# Tuning an antibody against a Digenea importin-domain protein

The target is an importin N-terminal domain-containing protein from Digenea.

Target sequence: MDATAESVASAFAVVLGQEQGDRRLAEQRLTALEVLDSYPIVLANLTTDEQVAVGIRQLAAITLKQYVYNHWSETECPNFKPPQPSDEKPTTEL

Starting antibody Fv, numbered sequentially along each chain: VH: EVQLQQSGAELVKPGASVKLSCTASGFSSSVGYYHWVKQRPEQGLEWIGRIGQISGETKYDPKFQGKATITADTSSNTAYLQLSSLTSEDTAVYYCARGDTLQYWGQGTTLTVSS VL: DIVLTQSQKFMSTSVGDRVSVTCKASQNVNGELAWYQQKPGQSPKALIYSASNRYSGVPDRFTGSGSGTDFTLTISNVQSEDLAEYFCQQHYSSPLTFGGGTKLEIK

A model of the two together, with the target as the first chain:
């Protein structure tokens, strides 16, 4: 895990109420981290890390799915078939 | 229930090195940072640096670069502070703390550097 | 480095009084200022984060306020157990820095 993983996981812990802290600040930090190239990889690594609390792993998985959904529509790829964005997405089971 | 338990007092000679420990227990989450803080009566509280529990990444106050080395062992929930080339200026109480805003503090470890 | 100045090094008060400890930052810290209590012979105890949010278990008589560069810890209805040194600390940027402290004496 790198420093970005620690920052993401720490902010998630505050958002989930697992650590006491400033929720507004945690959300601001996550917004800043979302622009890093490593962000989706960090989310994937957190999702599968058995040493990380299950609530944080679940939020990482949900966030990764949303990230992939948003960035498929922002990135053109010759072989990509875009997911449809018109309906509310199904509940993720992770 | 949550606790940061630090290692015992140290008496060491100038020029030596010392390694202090801080063991966490009772926390529901194993994420975030361990911090180390130095306290001397006339200089107050000085932040030394931090280490990420997941990433192992460190960050130091430039004043402690080359003096302090922070490590952690995730499997034992223990953080370490190593201080090298000890001088009388290193005589202080050293605290570990945990959380984004240093919410939890250990009991402190007194280090005395004496010839 | 962000310098935090607590201009009052010592304050004396009586049980039941209201006292205010001030902290001035050398630059705007986006409200990311914490307060700690250190009783004689003990480690610091966290009171306030992000200028005004009390940690769980901290009595209501401790109130944090302020923004920009000027912050205040107010202790209303002072109790004898509030004898301590009070420090501000910014958590906005590295290196994290502390104020010089204010020692509160209860008469």
């Amino acid at each position: 895990m790198d420093a970005t993983a620690e920052s993401v996981a720490s902010a998630f812990a505050v958002v989930l109420g697992q650590e006491q802290g400033d929720r507004r600040l945690a959300e601001q930090r996550l917004t800043a981290l979302e622009v890093l190239d490593s962000y989706p990889i960090v989310l994937a690594n957190l999702t599968t890390d058995e040493q990380v609390a299950v609530g944080i792993r679940q939020l990482a998985a949900i966030t990764l799915k949303q990230y992939v959904y948003n960035h498929w529509s922002e990135t053109e790829c010759p072989n990509f078939k875009p997911p449809q964005p018109s309906d509310e997405k199904p509940t993720t089971e992770l | 229930e949550v606790q940061l338990q630090q290692s015992g007092a140290e008496l060491v000679k100038p020029g030596a090195s010392v390694k202090l420990s801080c063991t966490a227990s009772g926390f529901s989450s194993s994420v975030g940072y361990y911090h180390w803080v130095k306290q001397r009566p006339e200089q107050g509280l000085e932040w030394i640096g931090r280490i990420g529990q997941i990433s192992g990444e460190t960050k130091y106050d430039p004043k402690f670069q080359g003096k302090a080395t922070i490590t952690a062992d995730t499997s034992s929930n223990t953080a370490y502070l190593q201080l090298s080339s000890l001088t009388s200026e290193d005589t202080a109480v050293y605290y570990c703390a945990r959380g984004d805003t240093l919410q939890y503090w250990g009991q402190g470890t007194t280090l005395t550097v004496s010839s | 480095d962000i310098v935090l100045t607590q201009s009052q090094k010592f304050m004396s008060t009586s049980v039941g009084d209201r006292v205010s400890v001030t902290c001035k930052a050398s630059q705007n810290v986006n409200g990311e200022l914490a307060w700690y209590q250190q009783k004689p012979g003990q480690s610091p105890k966290a009171l306030i984060y992000s200028a005004s949010n009390r940690y769980s278990g901290v009595p209501d008589r401790f109130t944090g306020s302020g923004s920009g560069t000027d912050f205040t810890l107010t202790i209303s209805n002072v109790q004898s157990e509030d004898l301590a040194e009070y420090f501000c600390q910014q958590h906005y940027s590295s290196p994290l820095t502390f104020g010089g402290g204010t020692k509160l004496e209860i008469k």

All structures and binding changes here come from computation, not experiment.

## 1. Light S50N

Light S50, in CDR-L2, rests against target D22 and hydrogen-bonds to it. Substituting asparagine gives a poorer predicted binder, with no reliable placement on the target. Asparagine can also donate hydrogen bonds, so its extra bulk may be the problem.

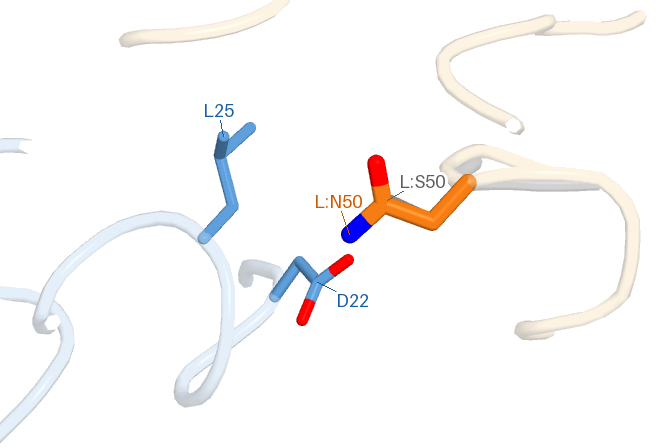
Light S50N overlaid on the parent pose near target D22 and L25, with the old side chain gray, the new one orange and target residues blue. In every panel, a dashed line is a polar contact in that particular model; the discussion ignores those that don't recur across predictions.

## 2. Heavy G32L, I54Y and E57D

Heavy G32 grazes target E6 and S10, while heavy E57 has no steady contact. Heavy I54 packs against target A5 and E6, and its backbone hydrogen-bonds to E6.

This mutant ranks worse, and its pose is uncertain. Leucine and tyrosine may crowd the helix carrying E6.

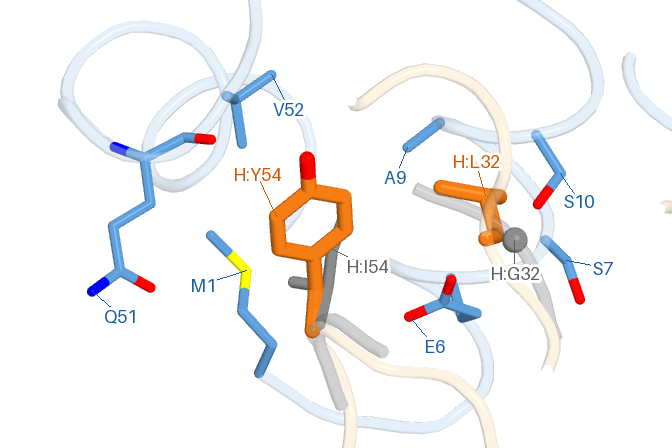
Heavy I54Y and G32L overlaid on the parent pose near target E6, A9 and S10.

## 3. Heavy Y33K, light S50T and S56L

Heavy Y33 leans on target E6, light S50 bonds to target D22, and the light S56 backbone bonds to target Q20.

Together, the substitutions are expected to hurt. Lysine might seem a natural partner for E6, but no dependable pose emerges to show a pairing or single out a cause.

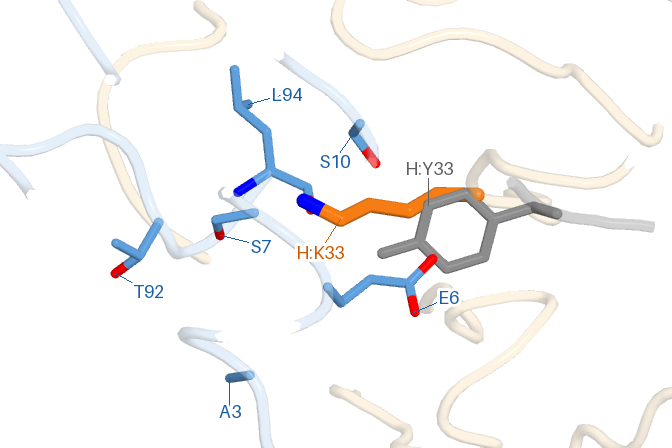
Heavy Y33K beside target E6, S7 and S10.

## 4. Heavy S28G, light S56T and H91Y

Heavy S28 brushes target Q18 and A53, and light H91 brushes target R29. Light S56 has its backbone bond to target Q20.

The mutant is a better predicted binder and becomes the parent sequence. The new residues hardly touch the target, but the antibody shifts: heavy V2, F27 and V31 gain packing against target Q20, E19 and S10, respectively. Hydrogen bonds from heavy S30, Q53 and Q103 disappear along with that of light S56. The new packing may outweigh these losses, though no single substitution can take the credit.

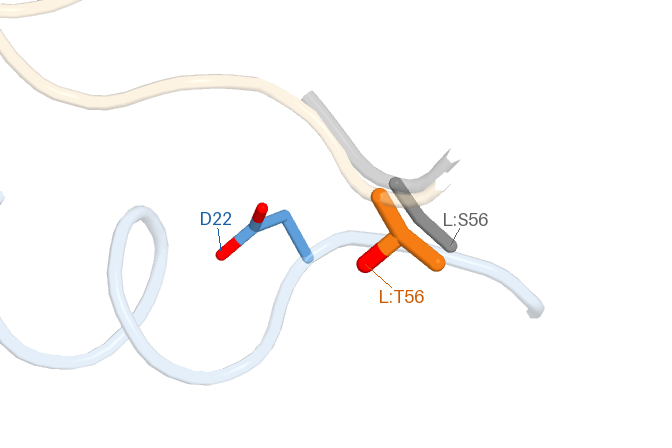
Light S56T near target D22, with the old antibody overlaid on the new pose.

## 5. Heavy F27D and light Y55W

Heavy F27 now lies against target E19, and light Y55 against target L25. Changing both ranks worse.

Light W55 meets target Q20 in a shifted pose, while heavy D27 finds no steady partner and heavy R98 loses its salt bridge to target E19. Placing an aspartate near that glutamate plausibly trades packing for repulsion.

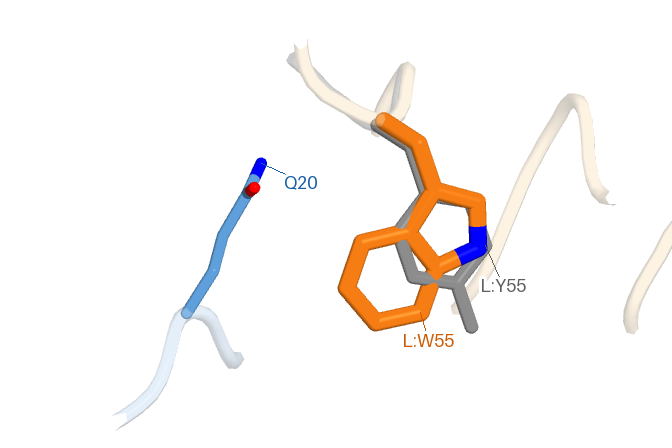
Light Y55W near target Q20, with the old antibody overlaid on the new pose.

## 6. Heavy G32H and I54H, light Y55H

Heavy G32 skims target E6 and S10, and heavy I54 packs against target A5, E6 and V52. Light Y55 contacts target L25.

With histidine at all three, the mutant is a far poorer predicted binder and cannot be placed confidently. Position 32 may lack room for a ring, and the patch under position 54 may prefer an aliphatic side chain.

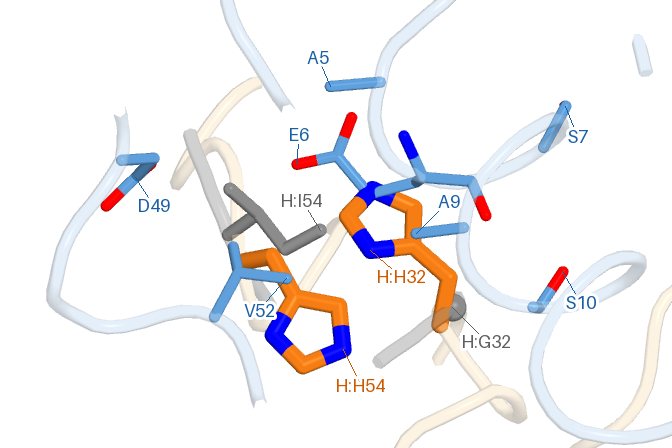
Heavy I54H and G32H overlaid on the parent pose near target A5, E6, S10 and V52.

## 7. Light Y55H

Light Y55, which rests on target L25, now changes alone. The substitution is expected to hurt.

Histidine packs against target Q20 and hydrogen-bonds to it, but the pose moves, undoing the packing that heavy V2, F27 and V31 gained in mutant 4. That rearrangement may cost more than the new bonds return.

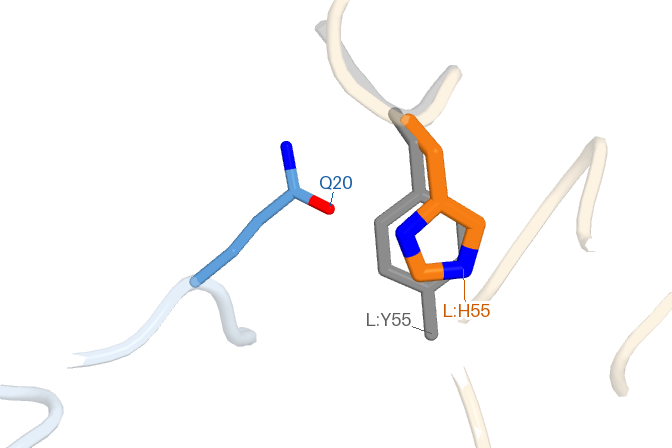
Light Y55H near target Q20, with the old antibody overlaid on the new pose.

## 8. Heavy Y33L and Q53M

Heavy Y33 hydrogen-bonds to target T4 and packs against target E6, which heavy Q53 only grazes. The mutant ranks better, and both substitutions enter the parent sequence.

Leucine gives up the T4 bond but keeps the E6 packing, while the backbone of heavy M53 bonds to E6. The pair may let the heavy loops sit more snugly around this glutamate.

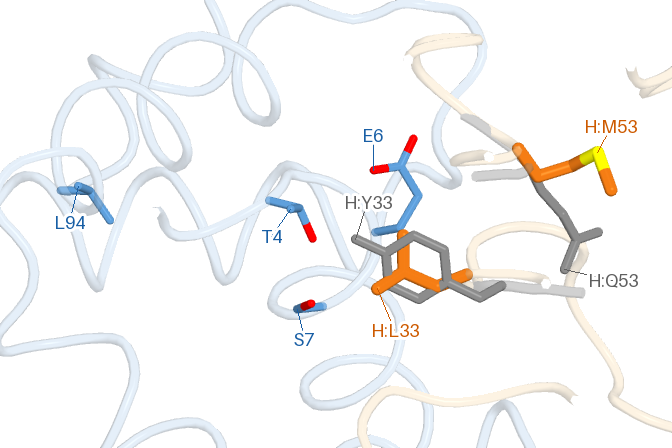
Heavy Y33L and Q53M beside target T4, E6 and S7.

## 9. Heavy L33M, R98G and Y104R

Heavy L33 contacts target E6. In CDR-H3, R98 forms a salt bridge with target E19, and Y104 lightly touches target Q20 and G21.

The combination is expected to hurt badly, and no trustworthy pose remains. Glycine cannot make the salt bridge, a likely cost, though the other substitutions may contribute.

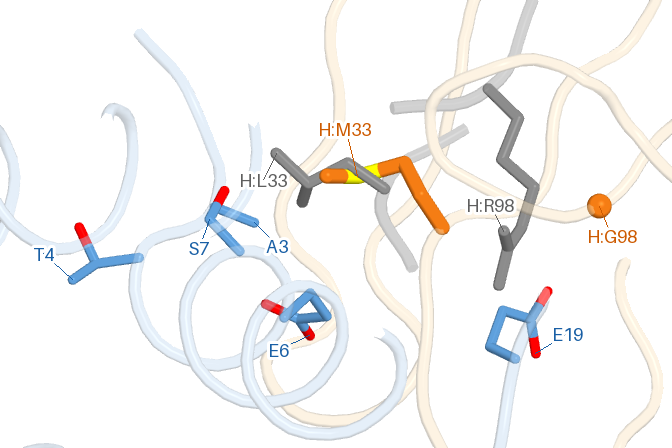
Heavy L33M and R98G with target E6 and E19.

## 10. Heavy Y104N

Heavy Y104, with its faint contact to target Q20 and G21, is the only residue changed. Asparagine ranks far worse and leaves the pose unresolved. Such light contact does not explain the drop; perhaps the ring supports the shape of CDR-H3.

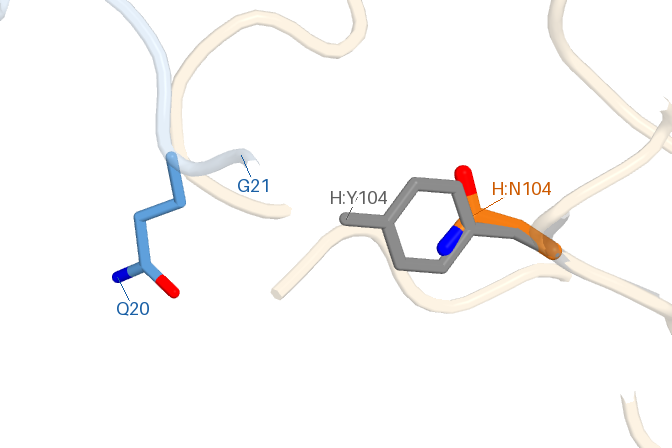
Heavy Y104N overlaid on the parent pose near target Q20 and G21.

## 11. Heavy S29Y, light Y55V and Y92W

Heavy S29 hydrogen-bonds to target E19, light Y55 rests on target L25, and light Y92 brushes target M1. The result is a much poorer predicted binder.

Light W92 packs against target M1, but heavy Y29 only skims target A13 and E19, and light V55 only skims target D22. The gain at the target's tip apparently cannot offset the other changes.

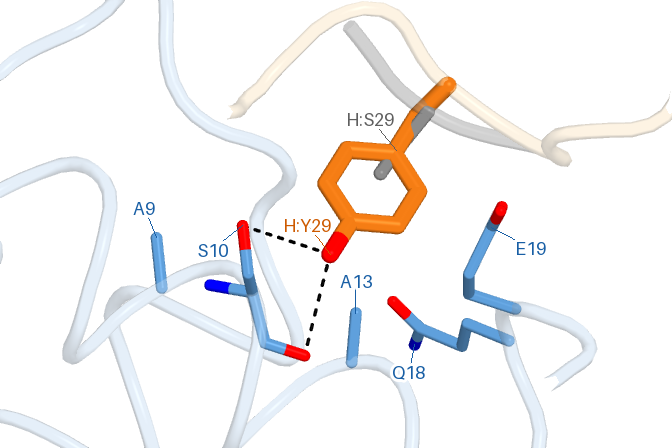
Heavy S29Y beside target A13, Q18 and E19.

## 12. Heavy G32H and G52K, light Y91E

Both heavy glycines just reach target E6, and light Y91 packs against target R29 in this parent sequence.

The mutant ranks far worse, with no convincing pose. Although the new charges look complementary to E6 and R29, large side chains may not fit where the glycines sit.

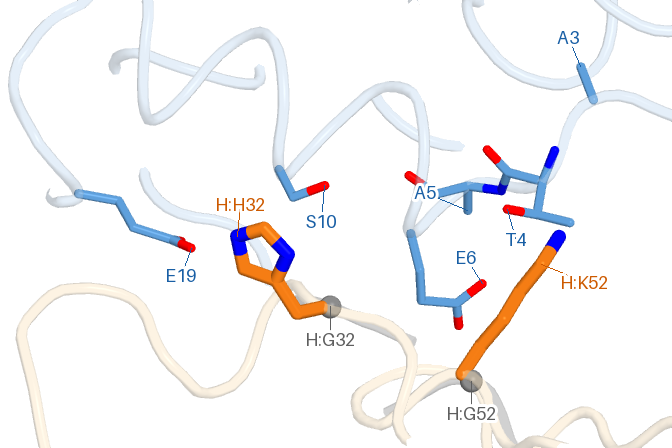
Heavy G32H and G52K overlaid on the parent pose near target E6 and S10.

## 13. Heavy G52L and Y104R, light Y49A

Heavy G52 grazes target E6, and heavy Y104 grazes target Q20 and G21. Light Y49, a framework residue, packs against target D22 and L25 and hydrogen-bonds to D22.

These substitutions are expected to hurt greatly, and the pose is again uncertain. Alanine can replace neither the ring nor the hydroxyl of light Y49, but losing heavy Y104 could be enough, given mutant 10.

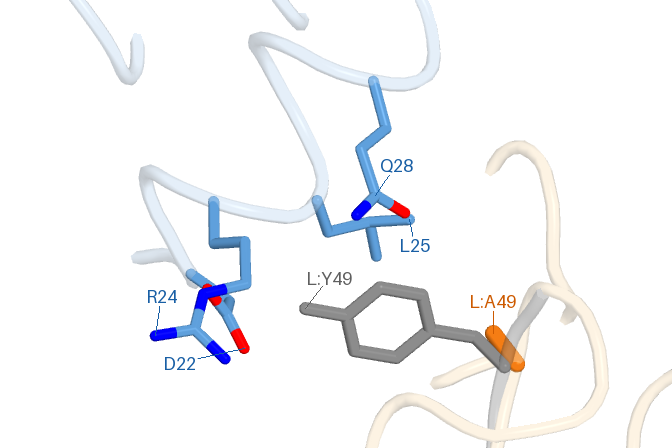
Light Y49A overlaid on the parent pose near target D22, L25 and Q28.

## 14. Heavy F27W, R50H and D100N

Heavy F27 contacts target E19, and heavy R50 brushes target T4. Heavy D100 packs against target S7 and R29, hydrogen-bonding to the former and salt-bridging to the latter.

This is a far poorer predicted binder with no reliable pose. Asparagine keeps aspartate's shape but lacks its charge, making the R29 salt bridge one plausible casualty.

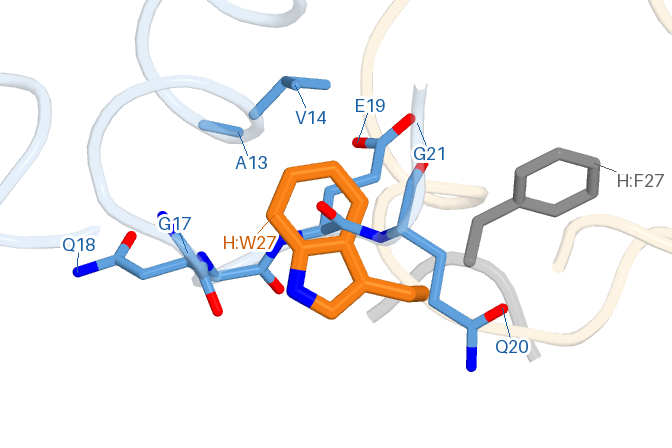
Heavy F27W overlaid on the parent pose near target Q18, E19 and Q20.

## 15. Light Y55H

Light Y55 still rests on target L25, but the parent sequence has gained heavy L33 and M53 since mutant 7. Here the substitution is expected to help, and it is carried forward.

Histidine only brushes target D22 and L25, while heavy Q103 now packs against L25. The smaller ring may make room for that contact without displacing the antibody. The same substitution can evidently rank differently in different backgrounds.

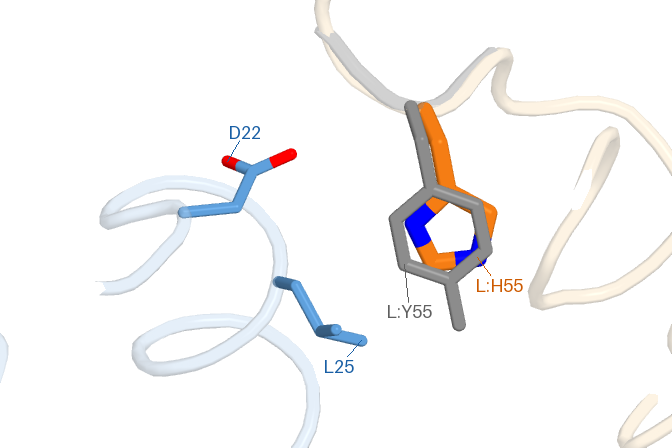
Light Y55H beside target D22 and L25.

## 16. Heavy F27L, I54V and S55A

Heavy F27 packs against target E19 and shares a backbone hydrogen bond with target Q20. Heavy I54 covers target A5, E6 and V52, and heavy S55 bonds to E6 through both backbone and side chain.

Trimming all three ranks far worse. The pose shifts, with heavy V54 and A55 reaching the target's first residues while keeping their backbone bonds to E6. Heavy L27 has no steady contact, and heavy D100 leaves target S7. The smaller side chains probably hold the earlier arrangement less well.

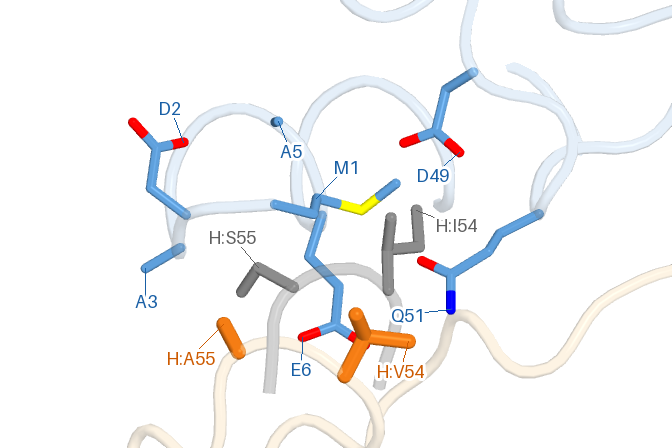
Heavy I54V and S55A beside target M1, D2, A3 and E6.

## 17. Heavy T101Y

Heavy T101, in CDR-H3, lightly touches target L25 and R29. Tyrosine makes a much poorer predicted binder and finds no steady target contact. The contacts leave the size of the drop unexplained, though a bulky ring might disturb the loop next to heavy D100.

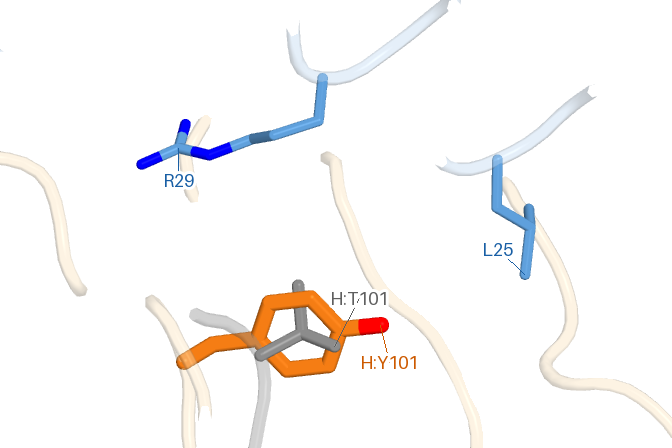
Heavy T101Y near target L25 and R29.

## 18. Heavy S29I and V31H

Heavy S29 now only skims target A13, Q18 and E19, while heavy V31 packs against target A9 and S10. The pair is expected to hurt.

Heavy I29 gains packing with target A9, A13 and I56, plus a backbone bond to E19. However, heavy H31 makes only glancing contact, and heavy F27 loses its backbone bond to target Q20. Those losses may outweigh the gains.

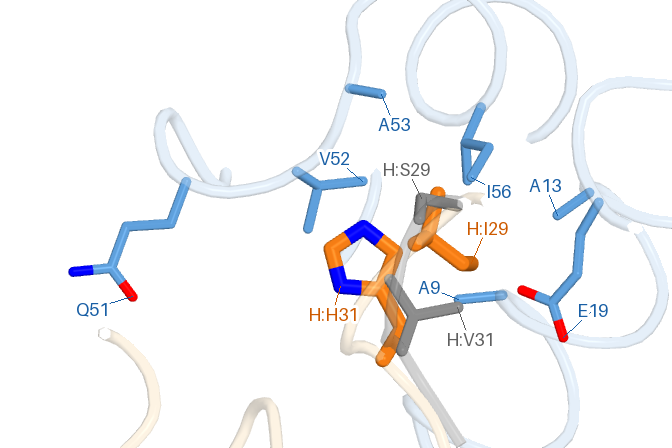
Heavy S29I and V31H beside target A9, A13, E19 and I56.

## What the target wants

The best design is mutant 15, which carries heavy S28G, Y33L and Q53M with light Y55H, S56T and H91Y. It ranks far better than the start, with a confidently predicted interface.

Final sequence: VH: EVQLQQSGAELVKPGASVKLSCTASGFGSSVGLYHWVKQRPEQGLEWIGRIGMISGETKYDPKFQGKATITADTSSNTAYLQLSSLTSEDTAVYYCARGDTLQYWGQGTTLTVSS VL: DIVLTQSQKFMSTSVGDRVSVTCKASQNVNGELAWYQQKPGQSPKALIYSASNRHTGVPDRFTGSGSGTDFTLTISNVQSEDLAEYFCQQYYSSPLTFGGGTKLEIK

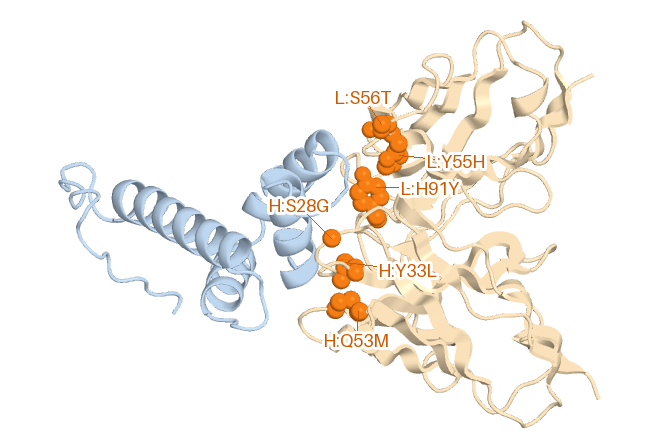
The final complex, with the target pale blue, the antibody pale orange and the side chains that differ from the start as orange spheres.

Along the target helix from A5 to S10, the predictions favor aliphatic packing from heavy V31, L33 and I54, with heavy S55 hydrogen-bonding to target E6. At the target's E19–Q20 loop, they favor phenylalanine at heavy 27, valine at heavy 2 and a positive charge at heavy 98.

Target R29 pairs with acidic residues, heavy D100 and light E32. Nearby, light Y49 and heavy Q103 cover target L25, and the small, polar light S50 bonds to target Q28. Histidine at light 55 is favored only in the background containing heavy L33 and M53.

The predictions argue against losing heavy Y104 or enlarging heavy T101 to tyrosine, despite their faint contacts. Removing salt bridges and adding bulk at heavy G32 or G52 also look unfavorable, although those substitutions appear only in combination with others.